# Redesigning a minibinder against Lin-28 homolog B

The target was Lin-28 homolog B: VLILSTAFFYVVCTCDEEPFEPILAGSGYCKWFNVRMGFGFISMTSSEGKPVDPPLDVFVHQSKLVMEGFRSLREGEQVEFTFKRSSKGLESLRVTGPGGGPCSGSDRRPKGKAPPLKHHFKGIIDHH

The starting minibinder was: SDEEMLRIIEFIVDFVIEKYPEKFNERRTRRLLRRLRRIARKNEDNPDKALDEIMEILEEVVNQ

Computed backbone of the complex, before any changes:
């Protein structure tokens, strides 16, 4: 009864029909990232402003990386992100570099191909 | 821990299957999971080695 009334007026609300998992903010560094498979894990060292020790692993897929061009992370690269808990573990939802800027990404291609040169100055107009 | 690595394996496998659904069925998925879990248990004291082996297998499977 109550659910039908709520859904009738504002369908933009997606709340309450499913189990709620809060979206949390965290920071840490790329533990490893496989550029061919397009995923890896972040070692989270801070969650919601609190230290996390030992670090917790957070899954990351290339589609969640905020950056231009080829989406990847370099081992040890510092990141800030949002994440949620899922049935399998912690999963990132949006991943940036420090301060909300773009991720740096992998510079190296062990397969003998140099990565594309990053044009950091391209985004002077895009950044504030 | 061993339980944490097993959860990570399930996460990775579910993602790989979603990306390459044509390469998997129930029998192949079950066989892959059993193989990867064995690697995790065998390398309980060296999770970096376990991950390296797991990623090699996944790359092999998707490149068939």
């Amino acid at each position: 009864v109550l659910i039908l009334s709520t859904a009738f007026f504002y369908v933009v609300c997606t709340c309450d029909e499913e189990p709620f998992e809060p979206i949390l903010a965290g920071s840490g560094y790329c533990k490893w990232f496989n550029v061919r498979m397009g995923f890896g894990f972040i070692s989270m060292t801070s969650s919601e402003g609190k230290p996390v020790d030992p670090p917790l692993d957070v899954f990351v897929h290339q589609s969640k990386l905020v950056m231009e061009g080829f989406r990847s992370l370099r081992e040890g690269e510092q990141v800030e992100f949002t994440f949620k808990r899922s049935s399998k573990g912690l999963e990132s939802l949006r991943v940036t570099g420090p301060g909300g800027g773009p991720c740096s990404g992998s510079d190296r291609r062990p397969k003998g191909k140099a990565p594309p040169l990053k044009h950091h100055f391209k985004g002077i107009i895009d950044h504030h | 821990s061993d339980e944490e690595m097993l959860r990570i394996i399930e996460f990775i496998v579910d993602f790989v299957i979603e990306k390459y659904p044509e390469k998997f069925n129930e029998r192949r998925t079950r066989r892959l999971l059993r193989r990867l879990r064995r690697i995790a248990r065998k390398n309980e004291d060296n999770p970096d080695k376990a991950l390296d082996e797991i990623m090699e297998i996944l790359e092999e499977v998707v490149n068939q």

All structures and outcomes here were computed, and none was measured in an experiment.

## Design 1

L to I at position 58 and E to L at position 59 gave a variant predicted to bind more weakly than the starting binder. In helix 3, L58 had only grazed target M37, while E59 had rested against it and hydrogen-bonded to target N34. Leucine cannot make that bond, a possible cost, but the variant had no reliable pose to examine.

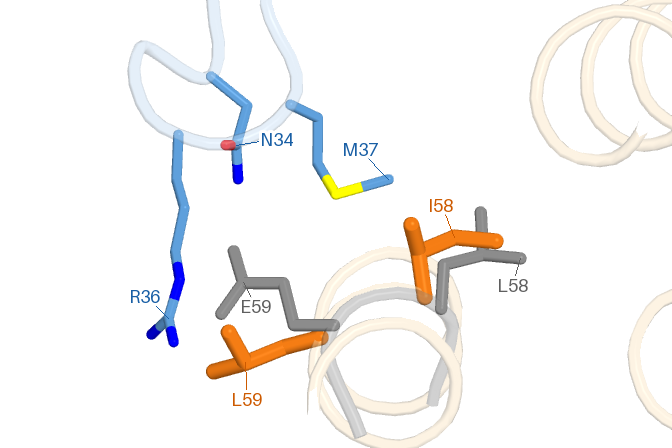
The substitutions at 58 and 59 near target N34, R36 and M37, with old side chains gray, new ones orange and target residues blue. These views use one predicted model apiece and draw its polar contacts as dashes; the description keeps to bonds found in a majority of the models.

## Design 2

Incorporating V to T at position 16 left predicted affinity about the same, so the starting binder remained the running best. This helix 1 valine had packed against target M37 and F39. In a shifted pose, the similarly shaped but more polar threonine kept only M37, with no evident penalty.

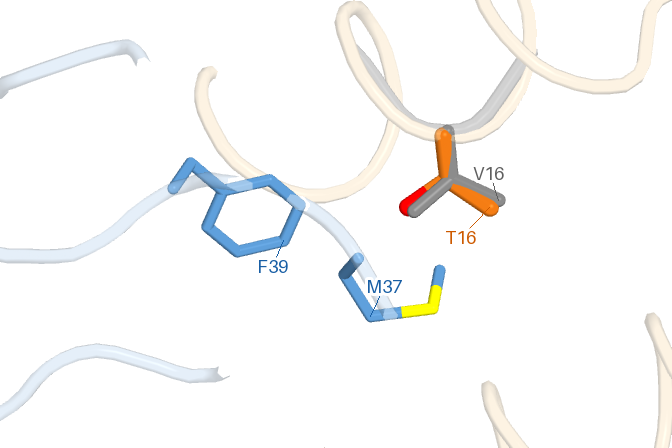
V to T at position 16, with target M37 and F39.

## Design 3

Together, F to I at position 11, K to E at 19, M to R at 55 and E to I at 59 amounted to a predicted setback. In helix 1, F11 had packed against target F59, K88, G89 and E91, and K19 had hydrogen-bonded to the backbone of target M37. In helix 3, M55 had lain against target W32, N34, M37 and F39. Shrinking F11, placing a charge beside aromatic rings or removing the bond from E59 could each have hurt, and no dependable pose emerged.

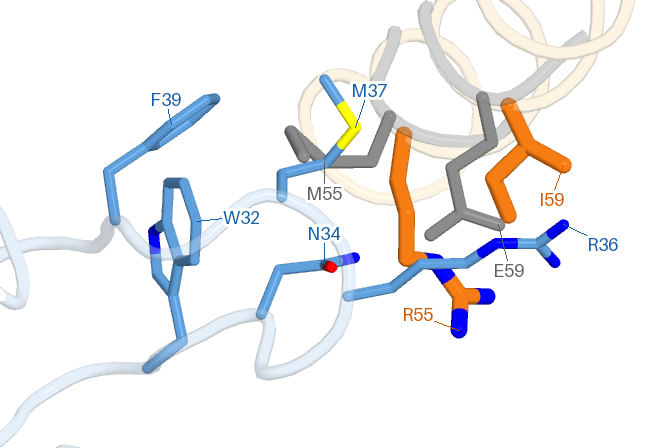
The substitutions at 55 and 59, with target W32, N34, M37 and F39.

## Design 4

Under E to A at position 60, modelled binding was essentially preserved, and the substitution was not kept. Neither side chain at this helix 3 site touched the target consistently. The pose shifted and binder E59 gained contact with target R36, to no clear benefit.

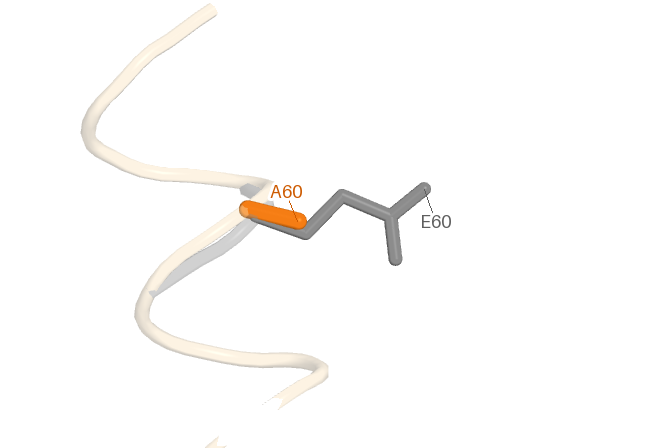
E to A at position 60, with no target residue close enough to draw.

## Design 5

When the binder carried F to R at position 11, F to W at 15, L to Q at 51 and L to F at 58, its predicted affinity fell. F15 in helix 1 had packed against target F39, F59 and H61, and L51 in helix 3 against target W32. Making positions 11 and 51 polar may have spoiled hydrophobic packing, but the placement was uncertain and no substitution could be singled out.

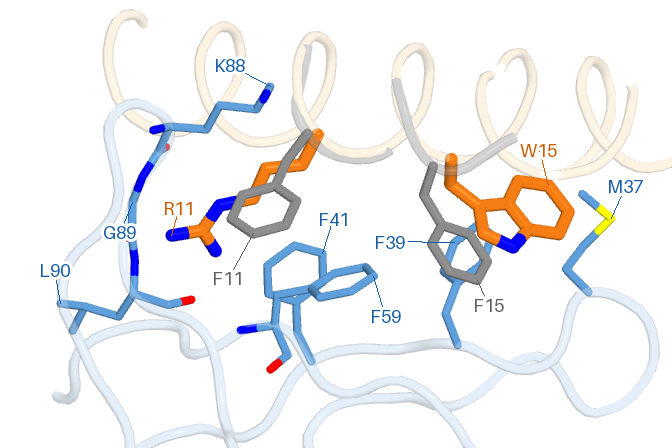
The substitutions at 11 and 15, with target F39, F41, F59 and K88.

## Design 6

Introduced into this binder, E to L at position 10 and E to R at position 59 were a predicted setback. E10 in helix 1 had merely brushed target K88. Arginine at 59 replaced the partner of target N34 and could have repelled nearby target R36, though no trustworthy pose confirmed this.

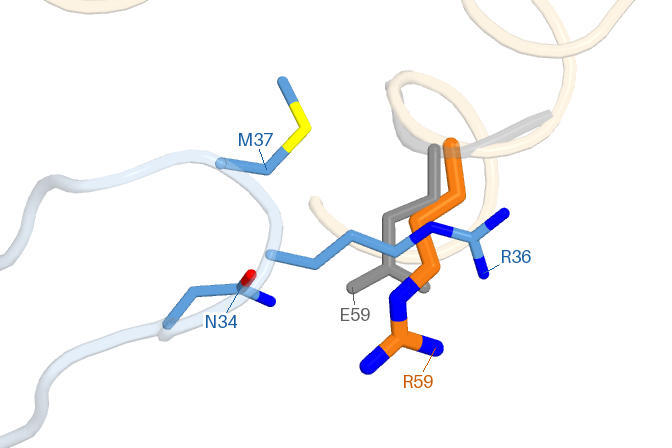
E to R at position 59, with target N34, R36 and M37.

## Design 7

The variant with I to Q at position 8 and P to A at position 47 was predicted to bind far more tightly and became the running best. I8 in helix 1 had packed against target F41. Glutamine kept that contact, also lay against target D57, and hydrogen-bonded to both D57 and target W32. Its amide can donate and accept hydrogen bonds, which suits the polar edge of an aromatic patch.

The pose shifted, with binder E18 gaining a salt bridge to target K88 and binder E59 meeting target R36. Position 47 in helix 3 made no lasting contact before or after. The glutamine offered the likelier explanation, but the two substitutions were not separated.

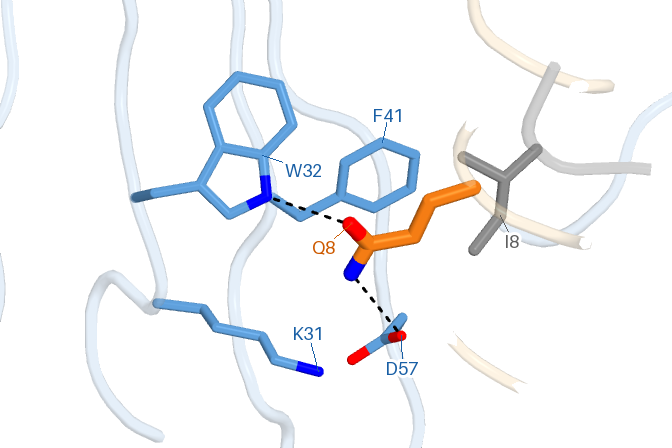
I to Q at position 8, with target W32, F41 and D57.

## Design 8

Incorporating E to Q at position 4, F to Y at 11, I to E at 12 and E to A at 59 sharply reduced predicted affinity, leaving no credible pose. I12 in helix 1 had nestled against target W32, F39 and F41, where a carboxylate would probably be costly to bury. Alanine at 59 also gave up the bond to target N34 and a salt bridge to target R36. These changes obscured any effect of neutralizing E4 or adding a hydroxyl to F11.

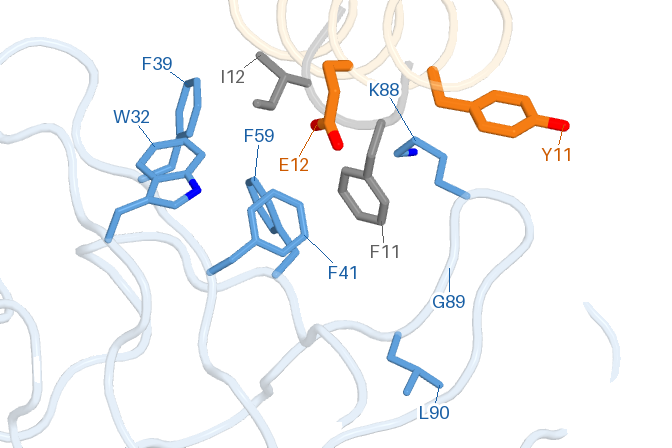
The substitutions at 11 and 12, with target W32, F39, F41 and F59.

## Design 9

E to Q at position 4 with M to Q at position 55 was a predicted improvement, and both were carried forward. E4 in helix 1 had sat near the like-charged target D57. Glutamine removed that repulsion and hydrogen-bonded to the backbone of target P55. In helix 3, binder Q55 gave up methionine's packing on target M37 and F39, but kept target W32 and hydrogen-bonded to target N34. Either new amide, or both, could have supplied the gain.

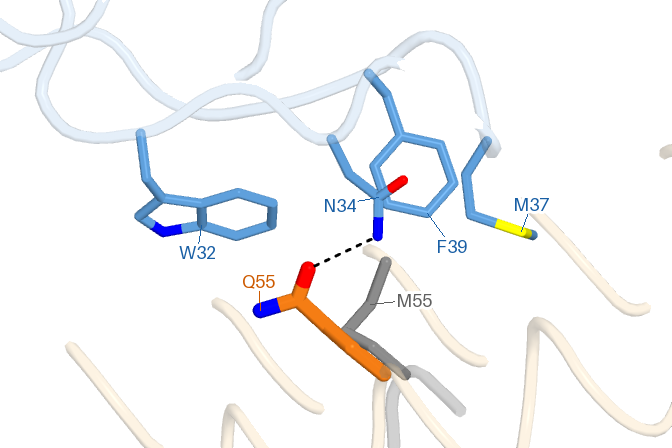
M to Q at position 55, with target W32, N34, M37 and F39.

## Design 10

Under Q to L at position 55 and V to F at position 62, modelled binding was severely impaired. Leucine still packed against target W32 but lost the hydrogen bond to target N34. Farther along helix 3, phenylalanine touched target M37 just as valine had. The missing bond may have mattered, although the bulkier ring could also have contributed.

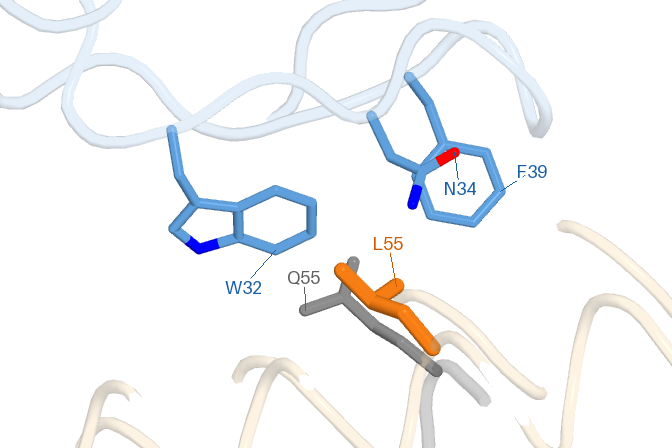
Q to L at position 55, with target W32, N34 and F39.

## Design 11

With L to D at position 58 and V to K at position 62, the binder's predicted affinity fell steeply. Both helix 3 residues had touched target M37, L58 only lightly. Charges are poor partners for methionine, and aspartate may also have destabilized the helix. The variant could not be placed reliably.

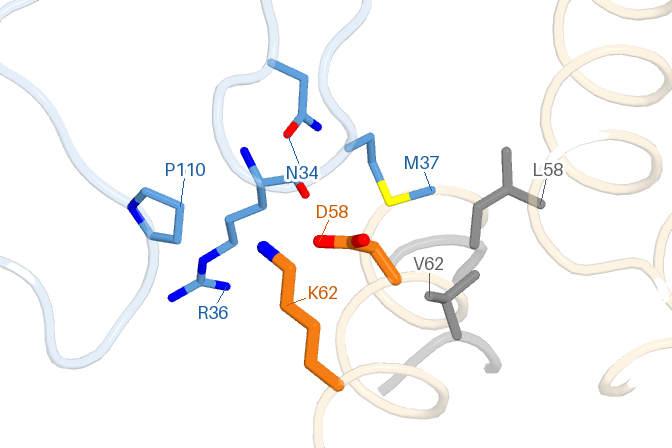
The substitutions at 58 and 62, with target N34, R36 and M37.

## Design 12

Introduced together, M to Y at position 5 and Q to L at position 8 were a major setback for predicted binding, with no convincing pose. M5 in helix 1 had only skimmed target K31. Leucine at 8 could not reproduce the hydrogen bonds to target W32 and D57, a plausible cause, though the tyrosine was not tested alone.

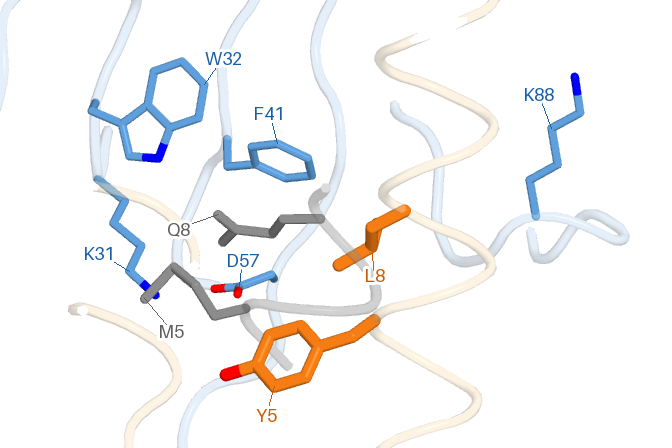
The substitutions at 5 and 8, with target K31, W32, F41 and D57.

## Design 13

Against the running best, the variant with Q to L at position 8, I to V at 12, K to A at 19 and L to Q at 51 was predicted to bind far more weakly. Its pose was unresolved. Besides removing the amide at 8, it shortened I12 and made L51 polar, possibly loosening their packing around target W32. K19 by then had only fleeting contact with target H61.

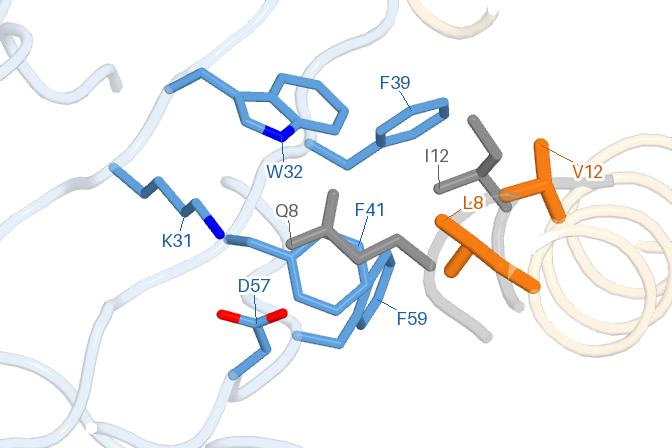
The substitutions at 8 and 12, with target W32, F39, F41 and D57.

## Design 14

Incorporating F to W at position 15 boosted predicted affinity, giving a new running best. Tryptophan retained this helix 1 site's contacts with target F39, F59 and H61 and also reached target K88, presumably because its larger ring covered more surface. The pose shifted, bringing A40 in binder helix 2 against target L4. The same substitution had appeared in design 5, where its companions may have masked its value.

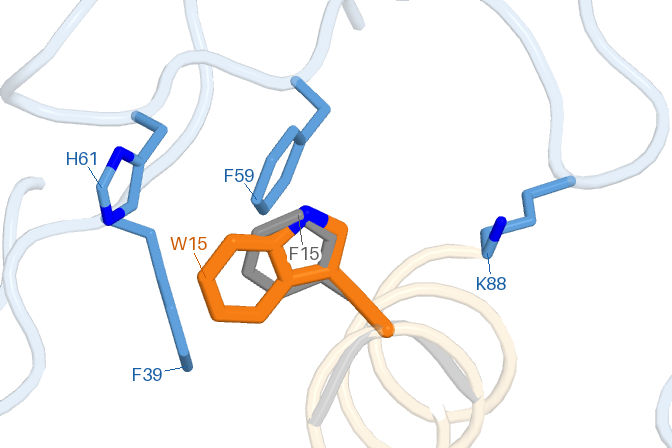
F to W at position 15, with target F39, F59, H61 and K88.

## Design 15

L to Y at position 6 was a large predicted setback. Neither residue at this helix 1 site made steady contact with the target, yet the pose moved. Binder Q4 lost its bond to target P55, binder W15 left target F39, and binder A40 left target L4. The effect appeared indirect, and the contacts did not reveal why tyrosine caused the shift.

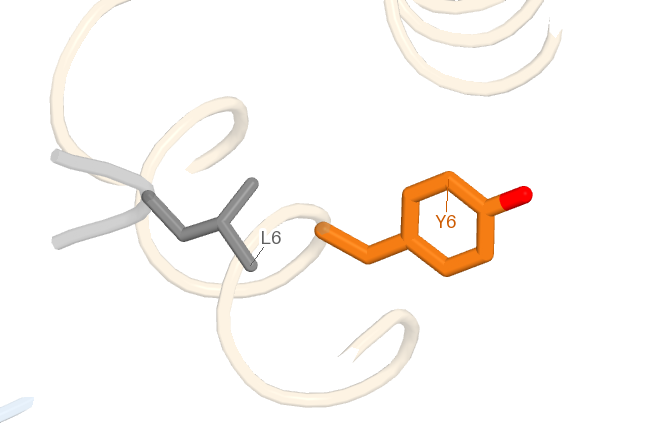
L to Y at position 6, with no target residue close enough to draw.

## Design 16

Modelled binding was badly impaired under Q to K at position 8 and L to I at position 51, and no reliable pose was found. Lysine might seem a good match for target D57, but it cannot accept a hydrogen bond as glutamine can. Isoleucine's different branching may also have disturbed packing against target W32.

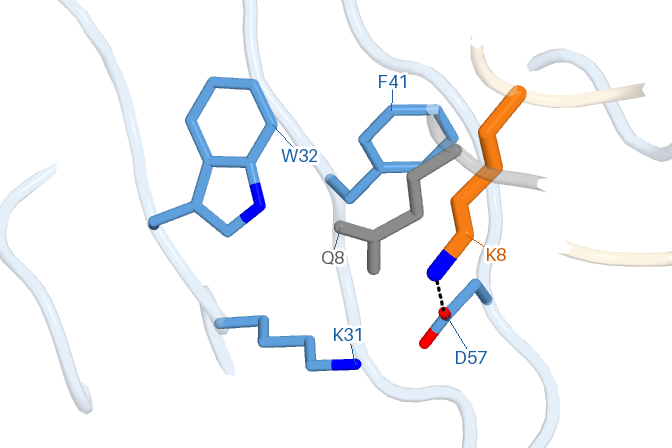
Q to K at position 8, with target K31, W32, F41 and D57.

## Design 17

When the binder carried Q to R at position 4, Q to V at 8, V to W at 16 and A to L at 40, its predicted affinity dropped sharply. Both hydrogen-bonding glutamines of helix 1 were replaced, and bulkier residues arrived where V16 had met target F39 and A40 had met target L4. Lost bonds or crowding could have been responsible, but the pose was too uncertain to tell.

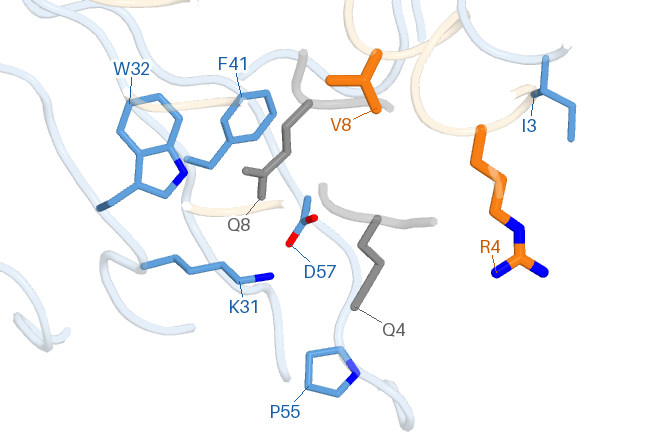
The substitutions at 4 and 8, with target W32, F41, P55 and D57.

## Design 18

Introduced into this binder, K to E at position 19, R to L at 31, L to V at 36 and E to A at 60 improved predicted binding, and all were kept. Positions 19 in helix 1, 31 in helix 2 and 60 in helix 3 had no persistent target contact before or after. In the shifted pose, helix 2 lost its contacts with target L4, both the faint one at 36 and the packing of A40. The contacts did not explain the gain.

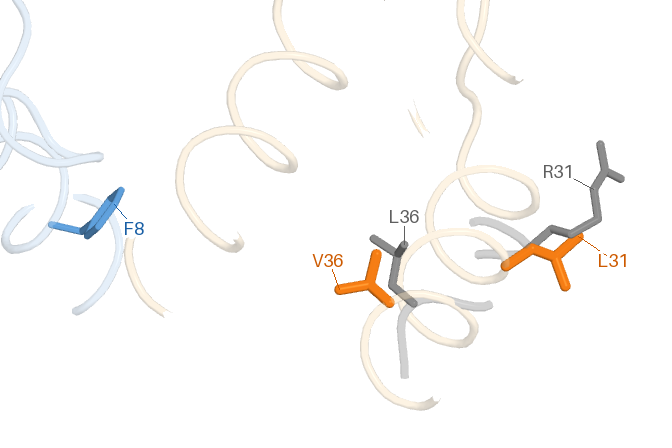
The substitutions at 31 and 36, with target F8.

## What the predictions favor

Design 18 was the overall best, with a confidently modelled interface and predicted binding far better than at the start.

Its sequence was: SDEQMLRQIEFIVDWVIEEYPEKFNERRTRLLLRRVRRIARKNEDNADKALDEIQEILEAVVNQ

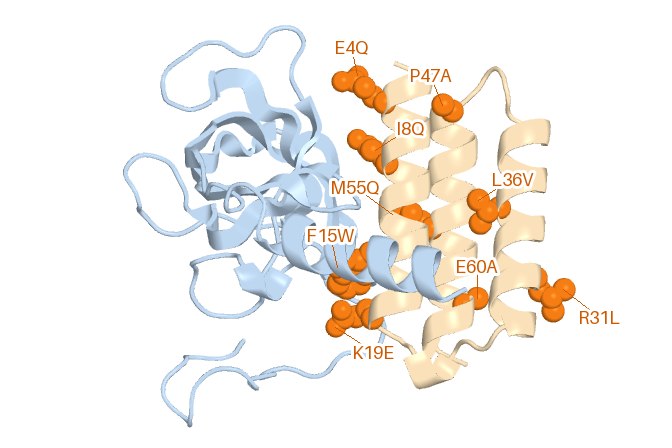
The final complex, with the target pale blue, the binder pale orange and side chains that differ from the start as orange spheres.

The predictions favored a hydrophobic center on binder helix 1. F11, I12, W15 and V16 together covered target F39, F41, F59 and H61, with tryptophan preferred to phenylalanine at 15. L51 in helix 3 added packing against target W32.

Around that center, they favored neutral amides: binder Q8 for target W32 and D57, binder Q4 for the backbone of target P55, and binder Q55 for target N34. Acidic side chains suited the target's basic residues, with binder D14 and E18 at K88, and binder E59 pairing with R36 while bonding to N34.

The models argued against replacing binder Q8 or E59, or putting charges at 11, 12, 58 or 62, although that evidence came from combined substitutions. Tyrosine at position 6 was disfavored on its own, showing that even a residue without steady target contact could upset the predicted fit.